The surface this antibody Fv covers is a patch of loops rich in prolines and aromatic rings, bordered by helix and strand. It belongs to a 16S ribosomal RNA methyltransferase of the KsgA/Dim1 family from Alphaproteobacteria. All structures and effects on binding described here are computed predictions, not laboratory measurements.

Target: MANPKQLGALFPSSRALARAMAKCALEGLNSQEKILELGAGTGRFTQALIEAGIPEHRLICIEIDPNLGMYLKKKFPKAKIVLGNACALEEALKAEQLSMNIGVVVSGLPMLNFPDLVQKEILRGCFKVLKSKGQFLQFTYSPFTSIRSQCFPLEKTRKCWVFNNFPPATIWSYVLE

Starting antibody: VH: DVQLQESGPSLVKPSQTLSLTCSVTGDSITKYEWSWIRKFPGNRLEYMGYVGHNDYTNYNPSLKSRISITRDTSKNQYYLDLNSVTTEDTATYYCANAWGLYWGQGTLVTVSA VL: DIVLTQSPATLSVTPGNSVSLSCRASQSVSSLLHWYQQKSHESPRLLIKFASIRASGIPSRFSGSGSGTDFTLSINSVETEDFGMYFCQQLSISPSTFGGGTKLEIK

A model of the two together, with the target as the first chain:
């Protein structure tokens, strides 16, 4: 599903985006809550979360690619690296036994590139595992286009934008009402 | 460097559809979202809308259902179709990325009987 | 729609002097405002993005400031190549809108 070349093509500007996402995640997080990262890839957002001050043991990272999953486990041994599909998030996390106490989901997935049914399944899983009033954070590369939320009563907030030599990004926060 | 070039007819008759092409070079159009902007006589600029990822669109409501912006990723091109034009649609049409960071040269389209 | 009001409509200046151009939004646009220069028969040239960030290749005599509803483009020591039209654009609220422009001309 995710194309590794697409992730690599974001390298020159992804540090700024990753830092902005981490800042937004920290603002929405209580001291005991965990962050769930979707599509952790090579761990760029993961690293930015740690650099922003989130203890590594409070990170849960979902990655579908077994090779990237092994890389992430070596790079972040204190984080919980789950090999799984974000479309089946509940199933991927059931073996963890805890409520996870997830305050924020950080998405590194190119959600707008997915079919609507895939977007719906990912959102459904996220809001089932998020605590009440928990935030789903997603970026887009457009001025006004955000995730379609027709199937969910979502409160959408533009948190910030990130600008550099590649297209600017907008960071959106979604909360289930 | 990303470069944009508009092409299409310079004269269109009222009630017809104005159709323009923007050819993009220097990068894949799949990385960005792409807009059309027009400048009327008298220096008024209007943001018409854009097309982006998964062919999502955002259109200026002032154009109602007259506007269609589409893309062809295999040709690295995107398009404007504006239906039912009148002389008030006479303008210079620009292609640009959706954030206004890269612009084409513009092409004047006159709507005249 | 967000209305952007640019003032003055025309600004006459002797080269070497400094000027400020105003763009006022009908409601807050945060910092999502661009400034463009457009000379006759040319496409708009991006000068300032996101209220205060100079675009690549823009001389340091151009600067932008403001947030919310009031924005300023400043040109220190105007050069003869700077004469032309200046527009602001907001990208905070759809549809994106442009100001009516300020013509900068030689005094």
């Amino acid at each position: 599903m995710a194309n590794p070349k697409q992730l690599g093509a974001l390298f020159p500007s992804s540090r700024a985006l990753a830092r902005a996402m981490a800042k937004c995640a920290l603002e929405g997080l209580n001291s005991q809550e965990k962050i769930l990262e979707l599509g952790a890839g090579t761990g760029r957002f993961t690293q930015a979360l740690i650099e922003a001050g989130i203890p590594e043991h409070r990170l849960i990272c979902i990655e579908i690619d077994p090779n990237l999953g092994m890389y992430l486990k070596k790079k972040f041994p204190k984080a919980k690296i789950v090999l799984g599909n974000a479309c089946a998030l509940e199933e991927a996390l059931k073996a963890e036994q805890l409520s996870m106490n997830i305050g924020v989901v950080v998405s590194g997935l190119p959600m707008l590139n997915f079919p609507d049914l895939v977007q719906k399944e990912i959102l459904r899983g996220c809001f089932k595992v998020l605590k009440s009033k928990g935030q789903f954070l997603q970026f887009t590369y457009s001025p006004f286009t955000s995730i379609r939320s027709q199937c969910f009563p979502l409160e959408k907030t533009r948190k910030c934008w990130v600008f550099n030599n590649f297209p600017p990004a907008t960071i959106w926060s979604y909360v289930l009402e | 460097d990303v470069q944009l070039q508009e092409s299409g007819p310079s004269l269109v008759k009222p009630s017809q559809t104005l159709s323009l092409t923007c050819s993009v070079t220097g990068d894949s159009i799949t990385k960005y979202e792409w807009s059309w902007i027009r400048k009327f006589p008298g220096n008024r600029l209007e943001y018409m809308g854009y097309v982006g990822h998964n062919d999502y669109t955002n259109y200026n409501p002032s154009l109602k259902s007259r506007i269609s912006i589409t893309r062809d990723t295999s040709k690295n091109q995107y398009y404007l179709d504006l239906n039912s034009v009148t002389t008030e649609d006479t303008a210079t049409y620009y292609c640009a990325n959706a954030w206004g960071l890269y612009w084409g040269q513009g092409t004047l389209v006159t709507v005249s009987a | 729609d967000i209305v952007l009001t640019q003032s003055p409509a025309t600004l006459s200046v002797t080269p070497g002097n400094s000027v400020s151009l105003s763009c006022r939004a009908s409601q807050s646009v945060s910092s999502l405002l661009h400034w463009y220069q457009q000379k006759s028969h040319e496409s708009p040239r991006l000068l300032i993005k996101f209220a205060s960030i100079r675009a690549s290749g823009i001389p340091s005599r151009f600067s932008g400031s403001g947030s919310g509803t009031d924005f300023t483009l400043s040109i220190n020591s105007v050069e003869t190549e700077d004469f032309g039209m200046y527009f602001c654009q907001q990208l905070s609220i759809s549809p994106s809108t442009f100001g009516g422009g300020t013509k900068l001309e030689i005094k």

Numbering runs sequentially along each chain, without an antibody scheme. Each variant is made from and compared with the template, the best design so far.

Is binding lower or higher after heavy-chain Tyr56Asp?

Prediction: Much lower. The tyrosine lies against target Leu112, Thr145 and Arg148 and hydrogen bonds to Asp116 and Gln119. The variant has no reliable modelled placement. Aspartate probably cannot span these partners, and may repel target Asp116.

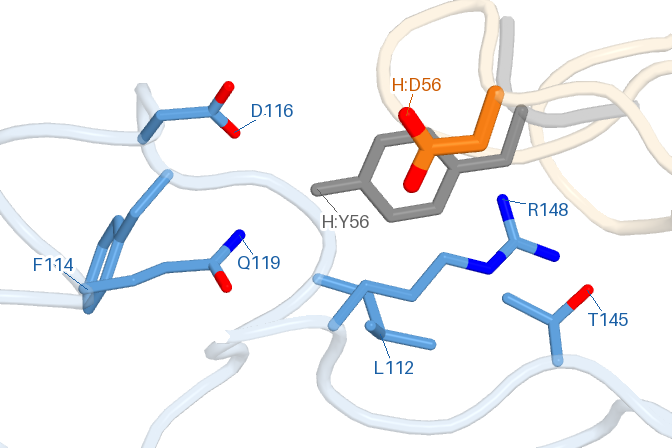
Heavy-chain Tyr56Asp, with the old side chain gray, the new one orange and target residues, including Leu112, Asp116 and Arg148, blue. Throughout, dashed lines are the polar contacts of just the one model drawn; the text counts only contacts that most of the models share.

Does combining heavy-chain Glu33Met with light-chain Phe50Val and Ser94Trp do anything to binding?

Prediction: Yes, it weakens it greatly, leaving no convincing complex. In the template, the glutamate hydrogen bonds to target Ser142, the phenylalanine covers target Phe163 and Pro168, and the serine meets target Phe144. Lost bonding, lost packing or crowding could each be responsible.

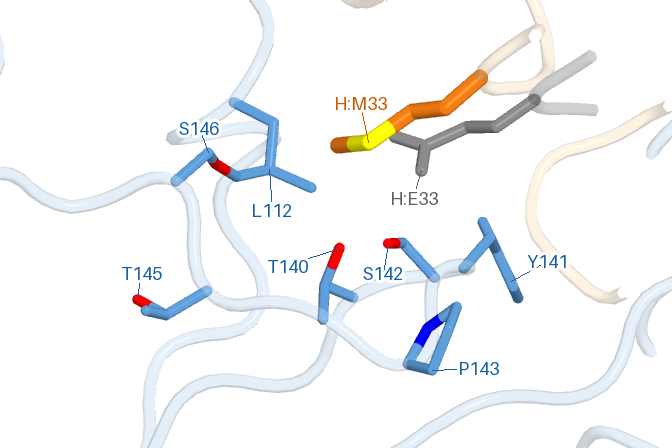
Heavy-chain Glu33Met near target Ser142, Pro143 and Thr145.

Would heavy-chain His53Met and Ala98Val with light-chain Ser92Trp be a step backward?

Prediction: No, a step forward, and this becomes the template. Methionine trades a hydrogen bond to target Asn113 for packing against Leu112. Valine reaches target Phe144 as well as Pro143. Tryptophan keeps the backbone hydrogen bond to target Arg158 and also rests against it.

Nearby, heavy-chain Glu33 gains a hydrogen bond to target Thr145 and heavy-chain Trp99 reaches target Ala169, while heavy-chain Tyr50 loses some contacts. Added nonpolar packing plausibly helps, though no single mutation can be credited.

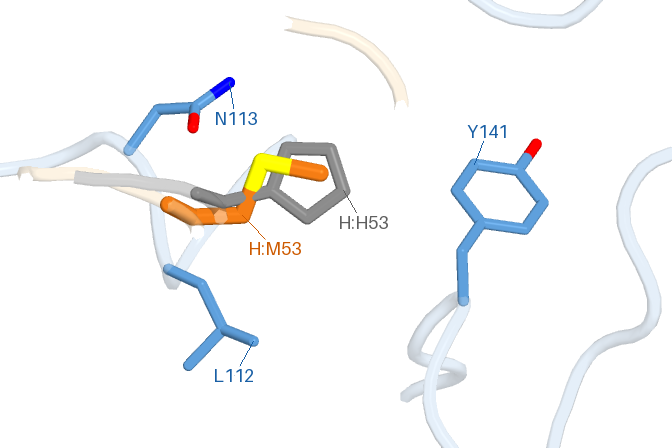
Heavy-chain His53Met beside target Leu112, Asn113 and Tyr141.

Does the antibody attach better after light-chain Ser94Val?

Prediction: Yes, it attaches better, and valine is kept. Both side chains touch target Phe144, but a hydrocarbon probably suits that ring better than a hydroxyl does. Heavy-chain Asn54 also gains a hydrogen bond to the backbone of target Asn113.

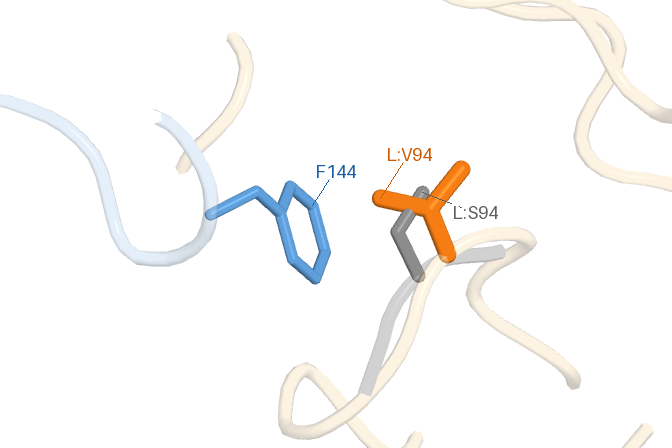
Light-chain Ser94Val beside target Phe144.

Is binding lower or higher with heavy-chain Leu101Met and light-chain Ser30Thr?

Prediction: Lower, so the template stands. Methionine keeps leucine's contact with target Pro168 and adds Phe166, but threonine only grazes target Trp161, where serine sits against the ring. That loss may outweigh the gain, although the two effects cannot be separated.

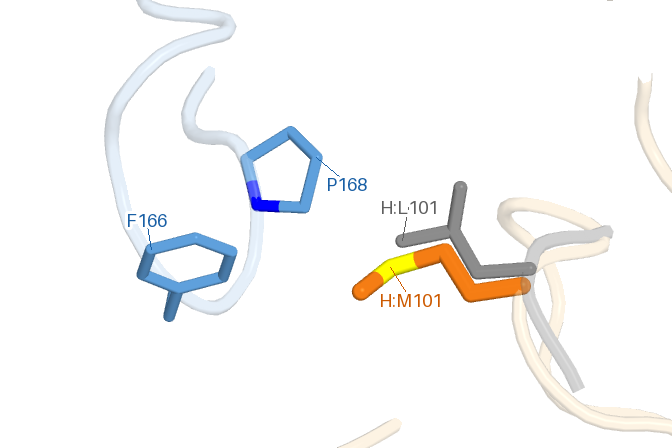
Heavy-chain Leu101Met beside target Phe166 and Pro168.

Do light-chain Leu32Lys and Phe50Leu affect binding at all?

Prediction: Yes, they weaken it sharply, and the antibody's placement becomes uncertain. The original leucine meets target Trp161, and the phenylalanine meets target Phe163 and Pro168. Adding a charge and removing a ring probably spoils the match to this nonpolar patch.

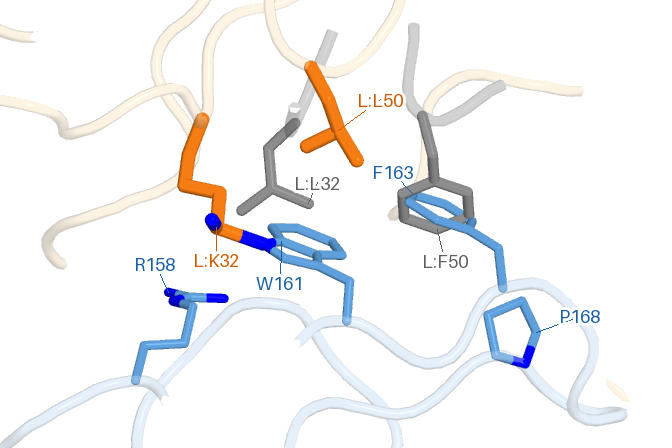
Light-chain Leu32Lys and Phe50Leu with target Arg158, Trp161, Phe163 and Pro168.

Would heavy-chain Trp99Thr and Tyr102Leu set the antibody back?

Prediction: Yes, binding worsens greatly, with no dependable complex. The CDR-H3 tryptophan nestles among target Tyr141, Ser142, Pro143, Pro168 and Ala169, hydrogen bonding to backbone on both sides, while the tyrosine touches target Phe166. Threonine seems far too small to bridge these two stretches, though the lost tyrosine may matter too.

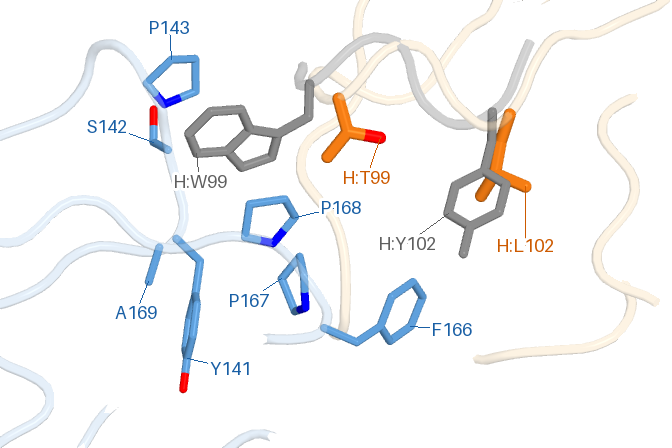
Heavy-chain Trp99Thr and Tyr102Leu, overlaid on the template's pose, near target Tyr141, Pro143, Phe166 and Pro168.

With light-chain Leu91Thr, does the antibody attach better than before?

Prediction: No, far less well. Leucine contacts target Pro143 and Phe144, and the variant cannot be placed with confidence. Shorter and more polar, threonine probably leaves these rings poorly covered.

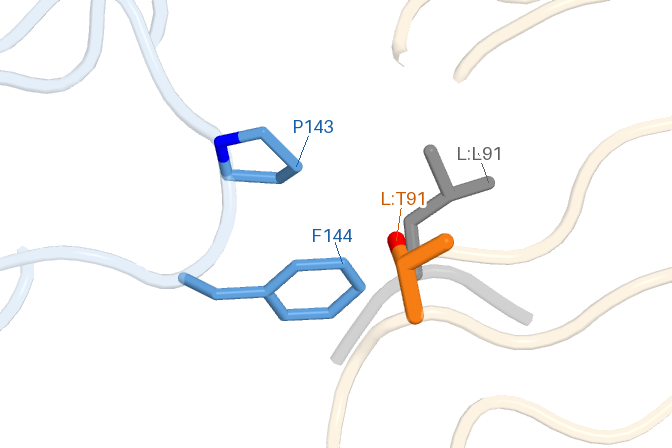
Light-chain Leu91Thr, overlaid on the template's pose, beside target Pro143 and Phe144.

Does binding fall or rise after heavy-chain Tyr56Trp and Trp99Phe with light-chain Trp92Asp?

Prediction: It falls steeply, and no trustworthy arrangement emerges. In the template, heavy-chain Tyr56 leans on target Arg148, and light-chain Trp92 on target Arg158 and Trp161. Both contacts may suffer. Phenylalanine also lacks the ring NH of heavy-chain Trp99, so aromatic character alone may not suffice there.

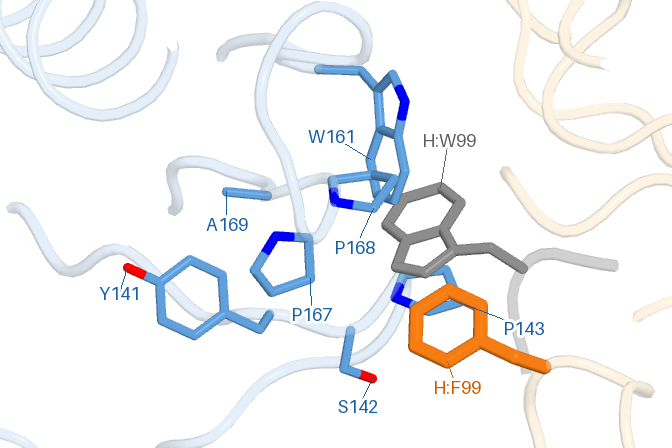
Heavy-chain Trp99Phe among target Tyr141, Pro143, Pro168 and Ala169.

Does light-chain Leu91Asp make any difference to binding?

Prediction: Yes, it weakens it severely. There is no reliable structure to inspect, but replacing the leucine against target Pro143 and Phe144 would put a carboxylate beside rings that offer little compensation for the water it sheds.

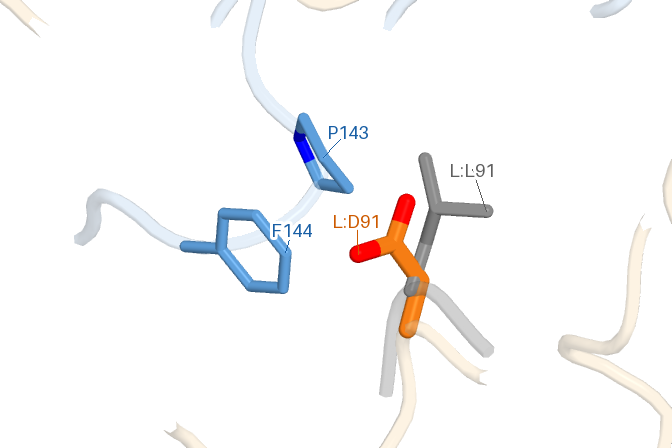
Light-chain Leu91Asp, overlaid on the template's pose, beside target Pro143 and Phe144.

Would heavy-chain Tyr32Gly and Tyr102Trp be a step backward?

Prediction: Yes, binding worsens. Glycine gives up the contact with target Pro167, whereas tryptophan preserves the one with target Phe166. Heavy-chain Asn54 also loses its hydrogen bond to the backbone of target Phe114. An uncovered proline or a looser CDR-H1 could contribute.

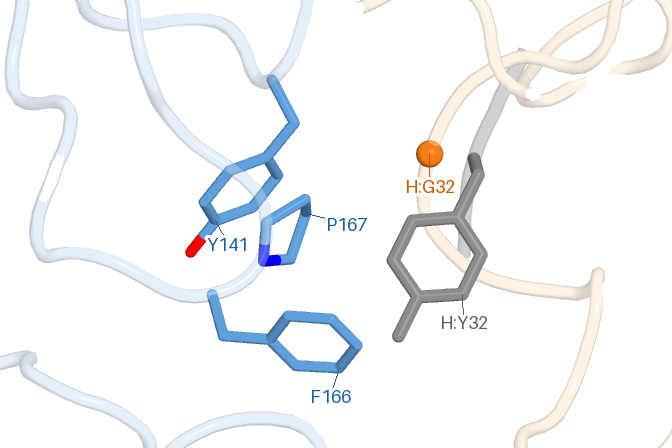
Heavy-chain Tyr32Gly near target Tyr141, Phe166 and Pro167.

Does light-chain Ser96Asp help the antibody attach?

Prediction: No, it attaches much less well, with no settled placement. Serine only brushes target Phe144, so lost contact hardly explains this. A charge may be poorly tolerated so close to that ring.

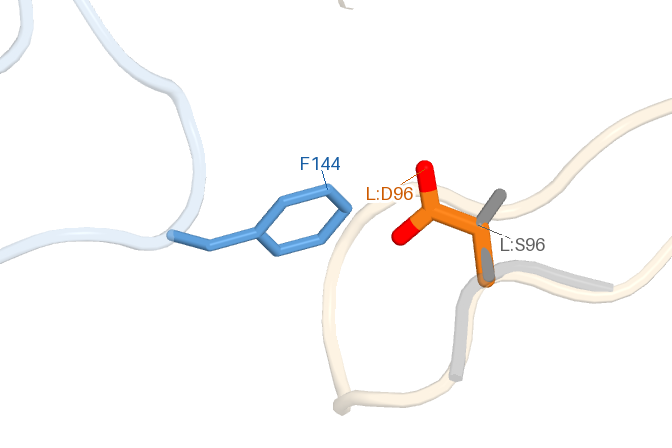
Light-chain Ser96Asp, overlaid on the template's pose, near target Phe144.

Is binding lower or higher after heavy-chain Asn54Thr, Tyr56Pro and Val98Thr?

Prediction: Much lower. Heavy-chain Thr54 touches target Leu112 and Asn113 but lacks asparagine's hydrogen bonds to the backbone of those residues and Phe114. Heavy-chain Pro56 still meets target Arg148, and heavy-chain Thr98 still meets target Pro143 and Phe144, yet heavy-chain Met53 loses target Leu112. The missing bonds, a CDR-H2 reshaped by proline or a hydroxyl against nonpolar rings may all contribute.

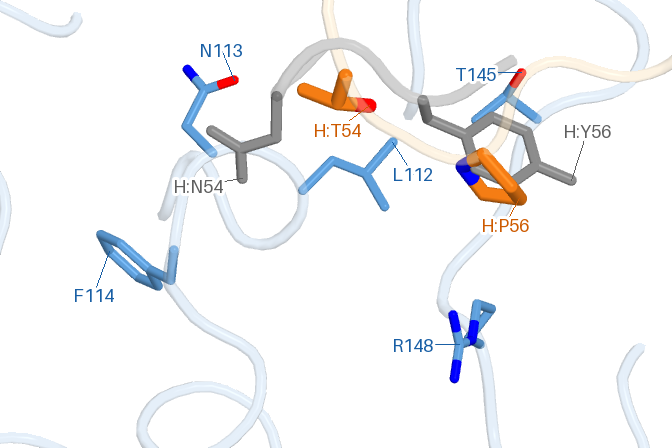
Heavy-chain Asn54Thr and Tyr56Pro near target Leu112, Asn113, Phe114 and Arg148.

Do heavy-chain Glu33His and Leu101Lys with light-chain Ser96Tyr do anything to binding?

Prediction: Yes, they weaken it greatly, leaving the complex in doubt. The glutamate's hydrogen bonds to target Ser142 and Thr145 are at risk, lysine brings charge to where leucine meets target Pro168, and tyrosine may crowd target Phe144, which serine scarcely reaches.

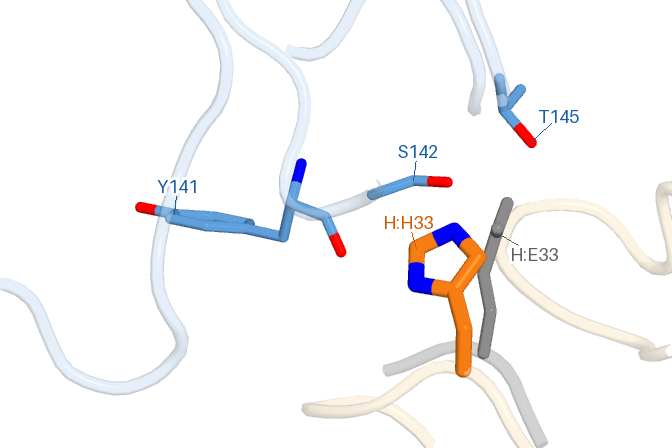
Heavy-chain Glu33His, overlaid on the template's pose, near target Tyr141, Ser142 and Thr145.

Would light-chain Ser30Thr and Leu91Tyr be a setback?

Prediction: Yes, a large one, with no credible placement. The serine being replaced touches target Trp161, and the leucine touches target Pro143 and Phe144. Tyrosine may be too bulky for leucine's space, although the threonine could share the blame.

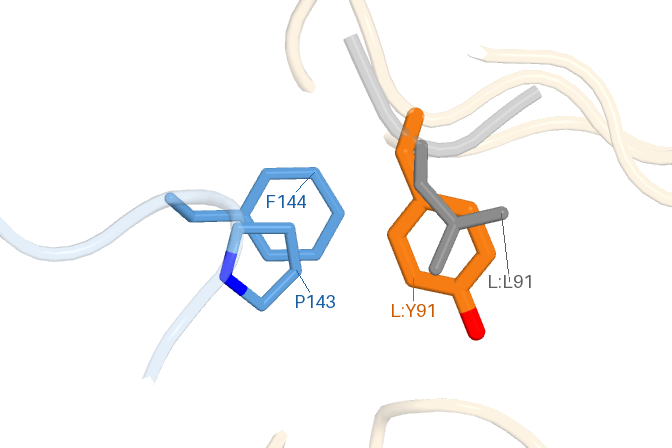
Light-chain Leu91Tyr, overlaid on the template's pose, beside target Pro143 and Phe144.

After heavy-chain Tyr32Val and light-chain Ile93Asp, does the antibody attach better?

Prediction: Yes, it attaches better, and both enter the template. Valine maintains contact with target Pro167. Whereas isoleucine hardly reaches target Phe144, aspartate forms a salt bridge with target Arg158. Light-chain Leu32 also picks up target Phe163. The charge pair is a plausible cause, but it is not tested alone.

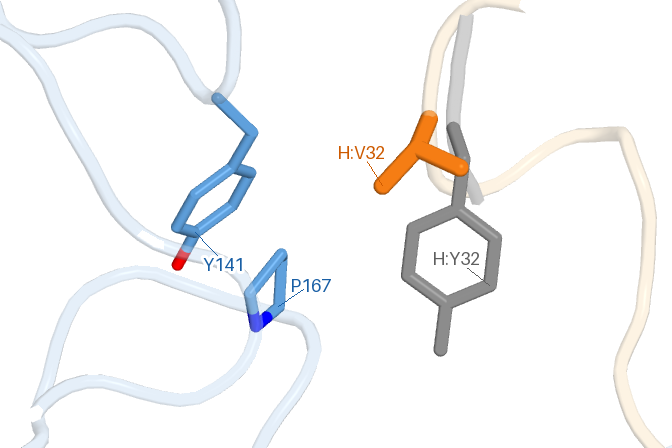
Heavy-chain Tyr32Val near target Tyr141 and Pro167, with the earlier antibody overlaid on the variant's pose.

Is binding lower or higher after heavy-chain Val32Gln?

Prediction: Higher, and glutamine is kept. Both residues lie against target Pro167, so that contact does not explain the difference. Heavy-chain Trp99 regains a hydrogen bond to the backbone of target Pro168, suggesting an indirect improvement in fit.

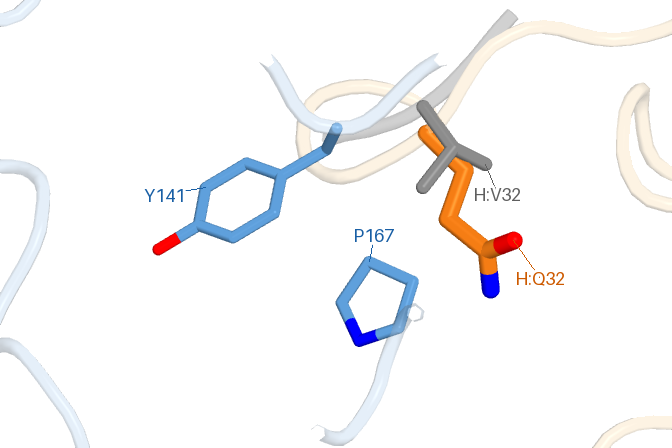
Heavy-chain Val32Gln beside target Tyr141 and Pro167.

This last variant is the best overall, with predicted binding far better than at the start and a confidently modelled interface. It carries heavy-chain Tyr32Gln, His53Met and Ala98Val, and light-chain Ser92Trp, Ile93Asp and Ser94Val.

Final antibody: VH: DVQLQESGPSLVKPSQTLSLTCSVTGDSITKQEWSWIRKFPGNRLEYMGYVGMNDYTNYNPSLKSRISITRDTSKNQYYLDLNSVTTEDTATYYCANVWGLYWGQGTLVTVSA VL: DIVLTQSPATLSVTPGNSVSLSCRASQSVSSLLHWYQQKSHESPRLLIKFASIRASGIPSRFSGSGSGTDFTLSINSVETEDFGMYFCQQLWDVPSTFGGGTKLEIK

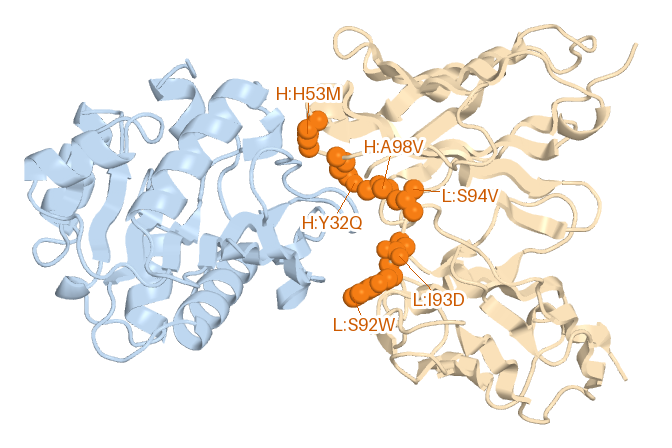
The whole final complex, with the target pale blue, the antibody pale orange and side chains that differ from the start as orange spheres.

The predictions favor a closely fitted nonpolar center. Target Pro143 and Phe144 suit aliphatic partners of moderate size: light-chain Leu91 and Val94 and heavy-chain Val98. Heavy-chain Trp99 links that loop to target Pro168 through packing and hydrogen bonds. Light-chain Leu32, Phe50 and Trp92 cover the aromatic patch of target Trp161 and Phe163, while heavy-chain Met53 and Leu101 cover target Leu112 and Pro168, respectively.

Around this center, the favored designs give polar groups specific partners, with heavy-chain Glu33 facing target Ser142 and Thr145, and light-chain Asp93 facing target Arg158. They retain heavy-chain Asn54, keep heavy-chain Tyr56 against target Arg148, and cover target Pro167 from heavy-chain position 32, where glutamine does better than valine.

The clearest things to avoid, each predicted from a single mutation, are threonine or aspartate at light-chain 91 and aspartate at light-chain 96 or heavy-chain 56. Combined variants also argue, less directly, against shrinking heavy-chain Trp99 or light-chain Phe50, replacing heavy-chain Glu33, and setting lysine against the target's nonpolar rings.